Edits to a minibinder against an Actinoplanes anti-sigma factor antagonist

The site on this target, an anti-sigma factor antagonist from Actinoplanes, poses a problem of mixed chemistry. Its mostly helical surface sets aliphatic side chains beside serines, a histidine and charged groups. A binder has to cover the greasy parts while leaving the polar ones a partner or access to water.

The target sequence is: MRITTRHDDDATRLVLAGDLDMATTAVLDDSVTAVLTTTRPRRLVIDAEGLAFCDSSGIHALMRARDRAQRQGTSFVVANPVGIARRTLEITGLLDVLTTATPPAES

The starting binder, a 94-residue miniprotein, is: GKLTLEEFLEKLKKEGGEDAEKAGKAFVSVLYENGYVKNDDEAAEMINILLEKRGEEDAAIFLKSFKDFVEQDKEIAELVAKNFVKKIKKIKSQ

Here is the predicted structure of the unmutated complex.
């Protein structure tokens, strides 16, 4: 699992490449922690176009990231899931949850 | 052929062992706990629709993932069950 971080005006995009499973969820957790503690963007986008595989551990890590972003008032979305990773999100019924942007906090 | 709940759980045990049976039981328990089903016939109806629409392989992936969610974070499991029930209700309204 490799993650490339890209910054726009009010958004941070984490570009995923490889597998998100029990062996690699820490890589995502650490990147999300860094974004939410140092950058503190209005929007966090997980770009899943390069996500080759995602199992239940990977889904849990994405849901943790979503929950952490929401608690801080950061909008969260998973973008561009494809292939087998998209199918796993569909089977579990969490594709729409993860691919629908959460509202940012207004304060 | 539609399966009763007991036949479905036994089929899971034969094909995937104790872990697969536990996954099926965990899913049914969450359906009961949240009031989505009142009895085994209603649970069986939901399961038979899942099998018909998804097939056995995807249903097994769903149940294994569901058991993992119950163990890791029950709120995710409850959200997954809610989304599943919404899909079943939409199918039945057609």
């Amino acid at each position: 699992m490799r993650i490339t971080t890209r910054h726009d005006d009010d958004a941070t995009r984490l570009v995923l490449a490889g597998d998100l499973d029990m062996a690699t969820t820490a890589v995502l957790d650490d990147s999300v922690t860094a974004v939410l503690t140092t950058t503190r963007p209005r929007r966090l986008v997980i770009d899943a176009e390069g996500l080759a595989f995602c199992d239940s551990s990977g889904i849990h890590a994405l849901m943790r990231a979503r929950d952490r972003a929401q608690r801080q008032g950061t909008s969260f979305v998973v973008a561009n899931p494809v292939g087998i990773a998209r199918r796993t999100l569909e089977i579990t019924g969490l594709l729409d949850v993860l691919t629908t942007a959460t509202p940012p906090a207004e304060s | 052929g539609k399966l009763t709940l007991e036949e479905f759980l036994e089929k899971l045990k034969k094909e995937g062992g104790e872990d697969a049976e536990k996954a099926g039981k965990a899913f049914v328990s969450v359906l009961y706990e949240n009031g989505y089903v009142k009895n085994d016939d209603e649970a069986a109806e939901m399961i038979n629709i899942l099998l018909e629409k998804r097939g056995e392989e995807d249903a097994a992936i769903f149940l294994k993932s569901f058991k993992d969610f119950v163990e890791q974070d029950k709120e995710i499991a409850e959200l997954v069950a809610k989304n599943f029930v919404k899909k079943i209700k939409k199918i039945k309204s057609q």

Every structure and outcome here is a computer prediction, and none has been tested in the laboratory.

On the target, the nonpolar side of the site consists of I59, M63, I91, L94 and V97. Around these lie S56, S57, H60, R87, E90, T92 and the loop residue G93. The binder approaches mainly with helices 4 and 5 and the loop between them. Each step makes an edit to the binder and compares it with the baseline, the best design so far.

Step 1 is I76P. The complex is likely far looser than with the baseline. Binder I76, in helix 5, rests against target H60 and M63, and with proline there the binder cannot be placed reliably on the target. Proline has less nonpolar reach and lacks the backbone NH used in helical hydrogen bonding, so the edit may both remove a contact and distort the helix.

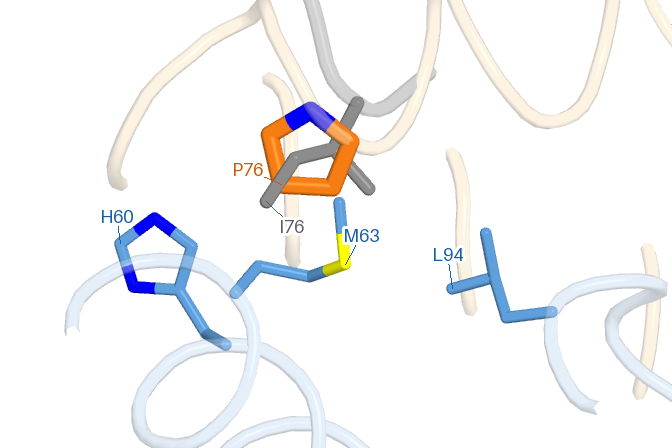
I76P is shown with target H60, M63 and L94, with the old side chain in gray, the new one in orange and the target residues in blue. Only one of the repeated predictions is pictured each time, with dashes for its possible hydrogen bonds; a bond that most other predictions lack is treated as absent in the text.

Step 2 is F62W, and the predicted direction of binding is steeply downward. F62, in binder helix 4, lies against target I91. The tryptophan variant has no dependable bound arrangement, so its contacts cannot be read. A plausible cause is that the larger indole ring does not fit the available space.

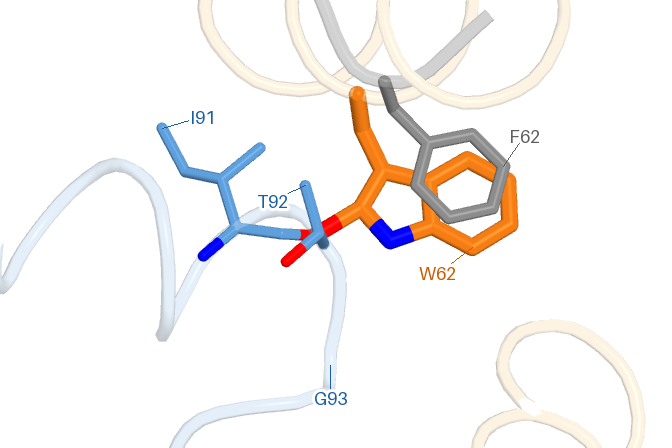
F62W is shown with target I91, T92 and G93.

After L79N in step 3, the binder is expected to show a large loss in affinity. L79, in helix 5, covers target L94 and V97. Asparagine gives up both and only grazes M63, while binder F62 picks up a contact with target T92. A short, polar amide is probably a poor cover for this aliphatic patch.

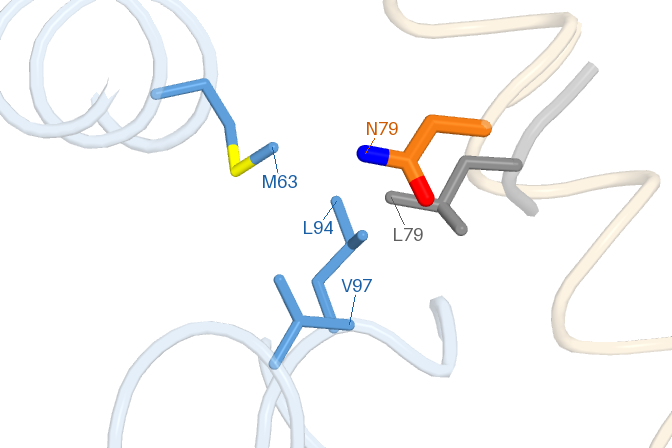
L79N is shown with target M63, L94 and V97.

Step 4 is F8Y. Next to the baseline, this variant is predicted to bind the target better. Position 8 is in binder helix 1, and neither ring keeps up a contact with the target, so the contacts do not explain the gain. The added hydroxyl might act through the binder's own fold. F8Y is carried forward into the baseline.

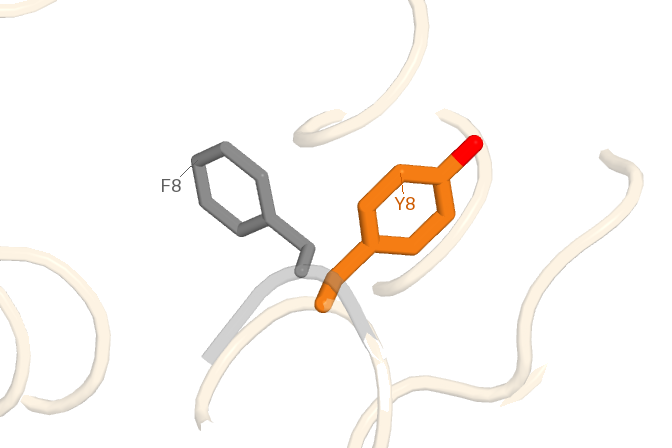
F8Y is shown, with no target residue near enough to draw.

With V80I in step 5, the complex is likely much looser than with the baseline. V80, in binder helix 5, touches target L94. Isoleucine keeps that contact and adds T92, but binder F69 loses T92 and L94 and gains H60. The extra carbon appears to crowd the neighboring ring out of position, so adding a contact at one residue can cost more at another.

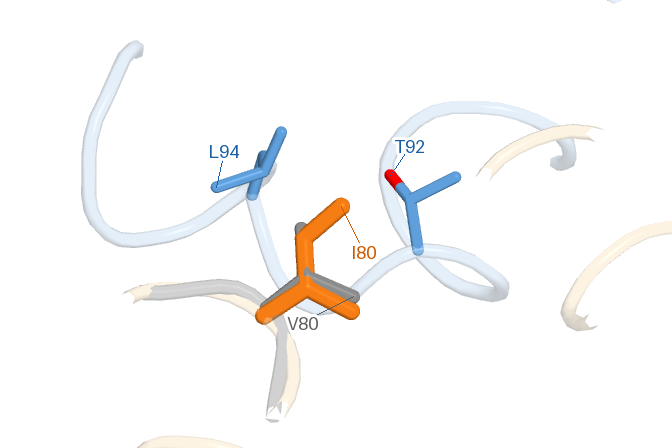
V80I is shown with target T92 and L94.

Step 6 is K74R, which moves predicted binding in neither direction. Position 74 belongs to binder helix 5, but neither side chain engages the target consistently. The edit keeps a long, positively charged residue there, and the baseline retains lysine.

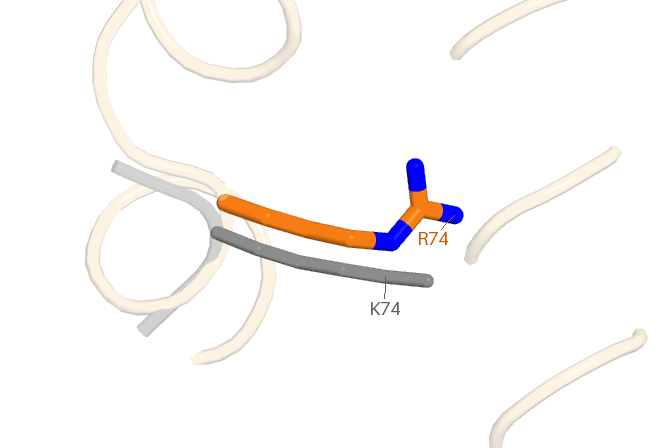
K74R is shown, with no target residue in range of the view.

After F69S in step 7, the binder is expected to lose much of its affinity. From helix 4, F69 spans target S56, I59, T92 and L94, bridging the two sequence segments that form the site. With serine, the modelled binder finds no reliable position. A small hydroxyl side chain presumably leaves empty the space that the phenyl ring fills.

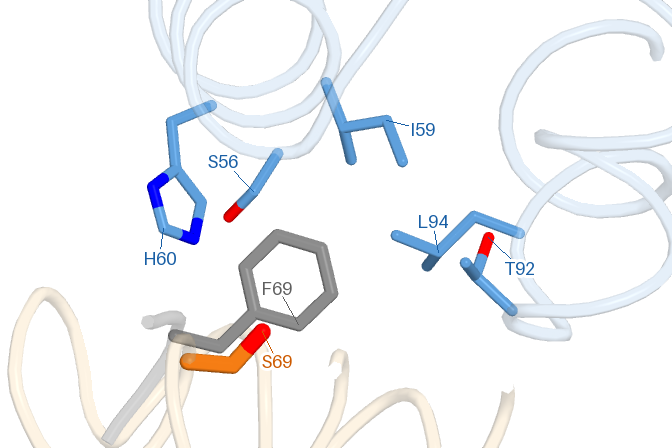
F69S is shown with target S56, I59, H60, T92 and L94.

Step 8 is Q72M. Compared with the baseline, the variant is predicted to bind better. Q72, in binder helix 4, makes a hydrogen bond to target H60. Methionine gives up that bond and instead lies along S56, S57 and H60. Although these residues are polar, their carbon atoms and the histidine ring offer surface to a flexible thioether, and this broader fit seems to be worth more than the bond. Q72M joins F8Y in the baseline.

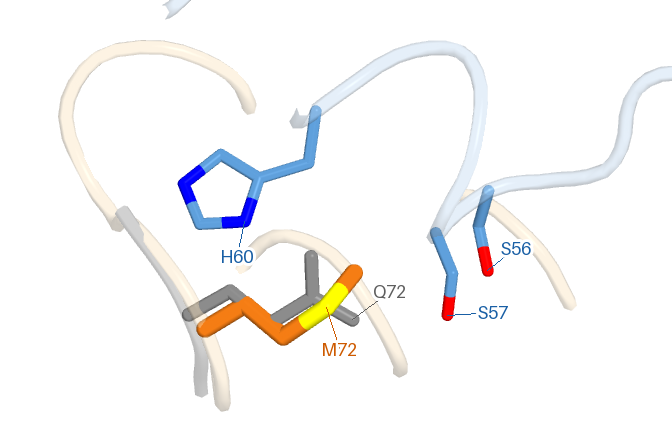
Q72M is shown with target S56, S57 and H60.

With K25I in step 9, the complex is likely no different in strength from the baseline. The edit replaces a charge with a branched hydrocarbon in binder helix 2, a substantial chemical change, but neither residue has a lasting contact with the target. It is not kept.

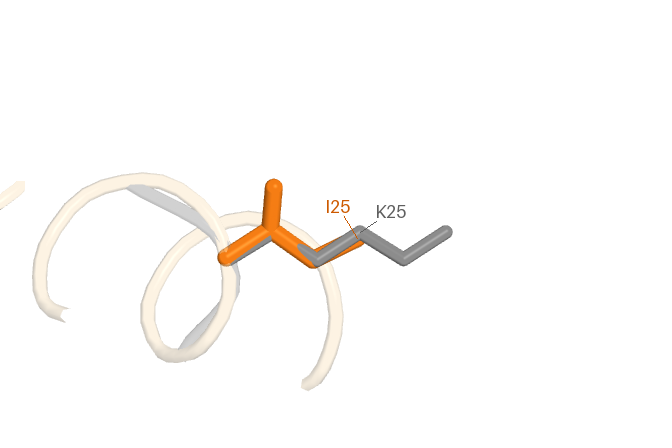
K25I is shown, with no target residue close enough to appear.

Step 10 is K89E, and the trend in predicted binding is flat. This reverses a charge near the end of binder helix 5, where both side chains stay clear of the target. Charge at this spot seems to matter little, and lysine remains.

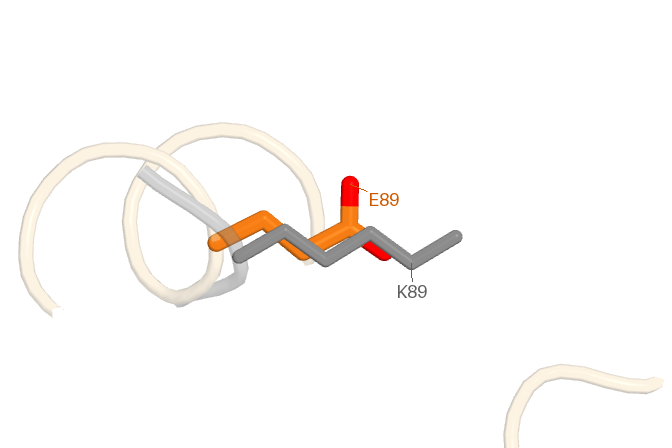
K89E is shown, without any target residue nearby to draw.

After M72E in step 11, the binder is expected to have lower affinity than the baseline. Methionine lies closely along target S56, S57 and H60, whereas glutamate only brushes them. Binder D73 gains a hydrogen bond to H60, which evidently does not compensate. A carboxylate is costly to take out of water, and the results with both glutamine and glutamate suggest that nonpolar coverage suits this position. M72 stays.

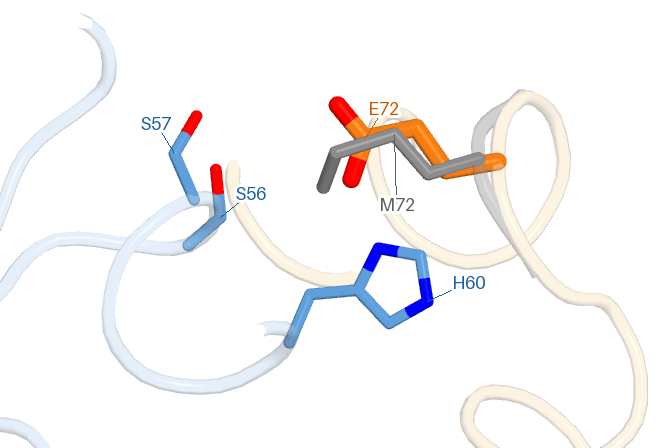
M72E is shown with target S56, S57 and H60.

Step 12 is D19E. The variant and the baseline are predicted to bind equally well. The edit lengthens an acidic side chain in binder helix 2 by one methylene, and neither form settles against the target. The baseline keeps aspartate.

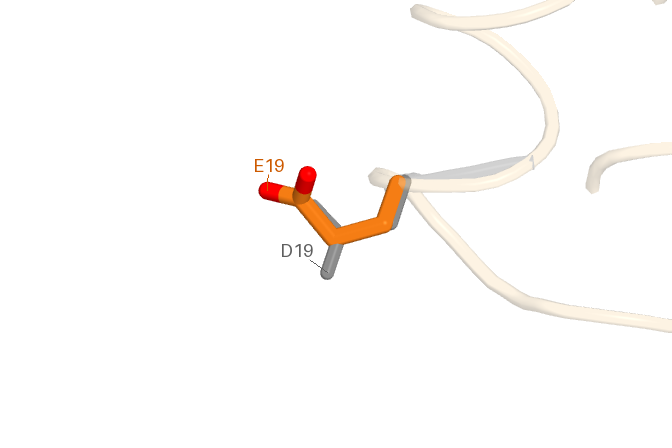
D19E is shown, with no target residue within drawing distance.

With D73G in step 13, the complex is likely looser than with the baseline. D73 sits in the binder loop between helices 4 and 5 and leans on target H60. Glycine has no side chain to maintain that contact. It also makes the backbone more flexible, and either effect could account for the loss.

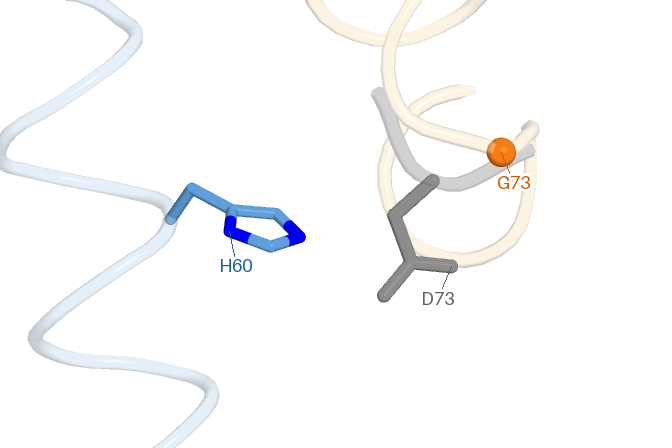
D73G is shown with target H60.

Step 14 is I76R, which sends predicted binding sharply downward. Isoleucine touches both H60 and M63 on the target. Arginine keeps M63, loses H60 and reaches a salt bridge with target D67, while binder R54 gains a packing contact with I91. The new ion pair apparently cannot replace a compact hydrophobic side chain fitted against the histidine and methionine together.

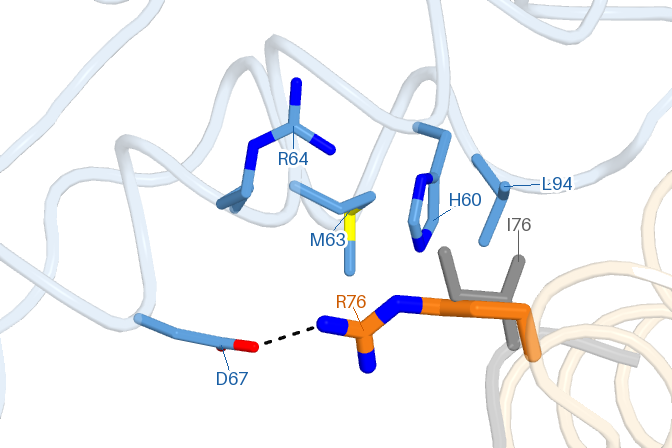
I76R is shown with target H60, M63, R64, D67 and L94.

After F62L in step 15, the binder is expected to match the baseline in affinity. Leucine touches target I91 just as phenylalanine does. Elsewhere, binder V80 gains contact with T92 and N83 with G93, while F69 loses T92, L79 loses V97, and R54 loses the hydrogen bond it makes in this baseline to the I91 backbone. These shifts seem to cancel. Read together with F62W, the result suggests that the position has a size limit but does not need an aromatic ring. F62 is retained.

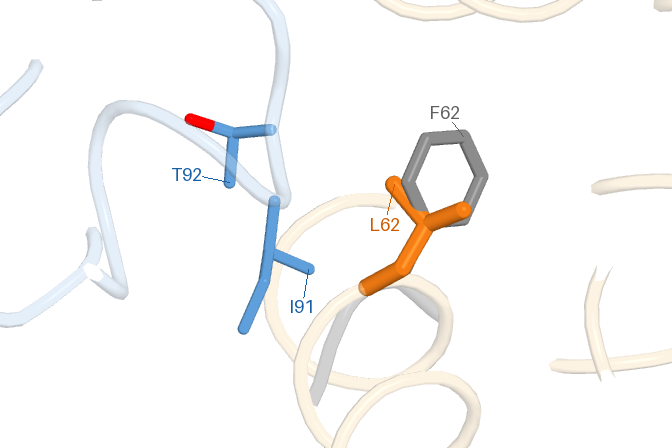
F62L is shown with target I91 and T92.

Step 16 is R54K. Beside the baseline, this variant is predicted to bind just as well. From binder helix 3, arginine and lysine each donate a hydrogen bond to the backbone of target I91. Either long, basic side chain can apparently do the job, and arginine stays.

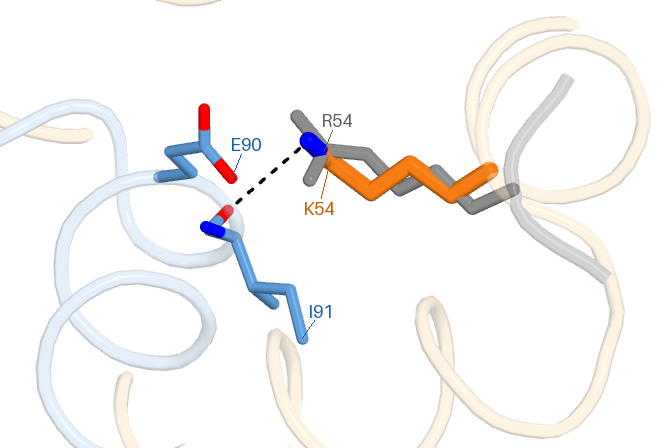
R54K is shown with target E90 and I91.

With I76L in step 17, the complex is likely about as tight as with the baseline. Leucine preserves the contacts with target H60 and M63 and adds L94. Binder E57 gains a salt bridge with target R87 and binder D73 a hydrogen bond to H60, while L79 loses V97. Unlike proline or arginine, leucine matches isoleucine in size and character, which probably explains the tolerance. The added contacts bring no clear advantage, and I76 stays.

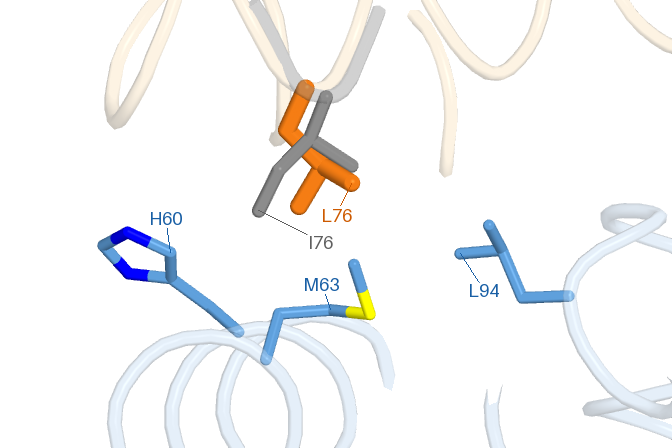
I76L is shown with target H60, M63 and L94.

The best design is F8Y+Q72M. It is predicted to bind far better than the starting binder, and its interface is modelled with confidence.

Its sequence is: GKLTLEEYLEKLKKEGGEDAEKAGKAFVSVLYENGYVKNDDEAAEMINILLEKRGEEDAAIFLKSFKDFVEMDKEIAELVAKNFVKKIKKIKSQ

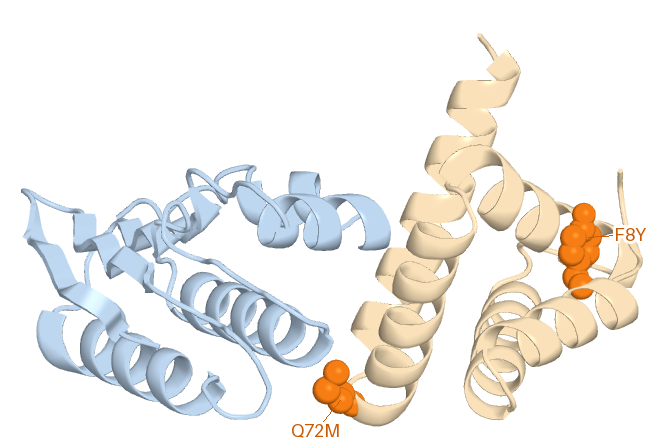
The whole final complex is shown with the target in pale blue, the binder in pale orange and the side chains changed by F8Y+Q72M as orange spheres.

For this target, the predictions favor a closely fitted nonpolar center carried by binder helices 4 and 5. They favor a phenyl ring at 69 spanning target S56, I59, T92 and L94, isoleucine or leucine at 76 against H60 and M63, leucine at 79 over L94 and V97, and the small valine at 80 against L94. Phenylalanine or leucine at 62 suits target I91, and methionine is the preferred residue of those tried at 72, along S56, S57 and H60. Away from the interface, tyrosine is favored at binder position 8 for reasons that remain unclear, while the edits at 19, 25, 74 and 89 make no evident difference.

Around that center, the predictions favor aspartate over glycine at 73 and accept arginine or lysine at 54. The modelled interface also includes binder I61 against target I91, a salt bridge from binder D58 to target R87, and hydrogen bonds from binder D68 to target S56 and binder N83 to the G93 backbone, though no edit tests these residues. What the predictions disfavor is extra bulk at 62 or 80, small polar side chains at 69 or 79, proline at 76, and a charged residue in place of the nonpolar one at 72 or 76, even where the edit brings a new hydrogen bond or salt bridge.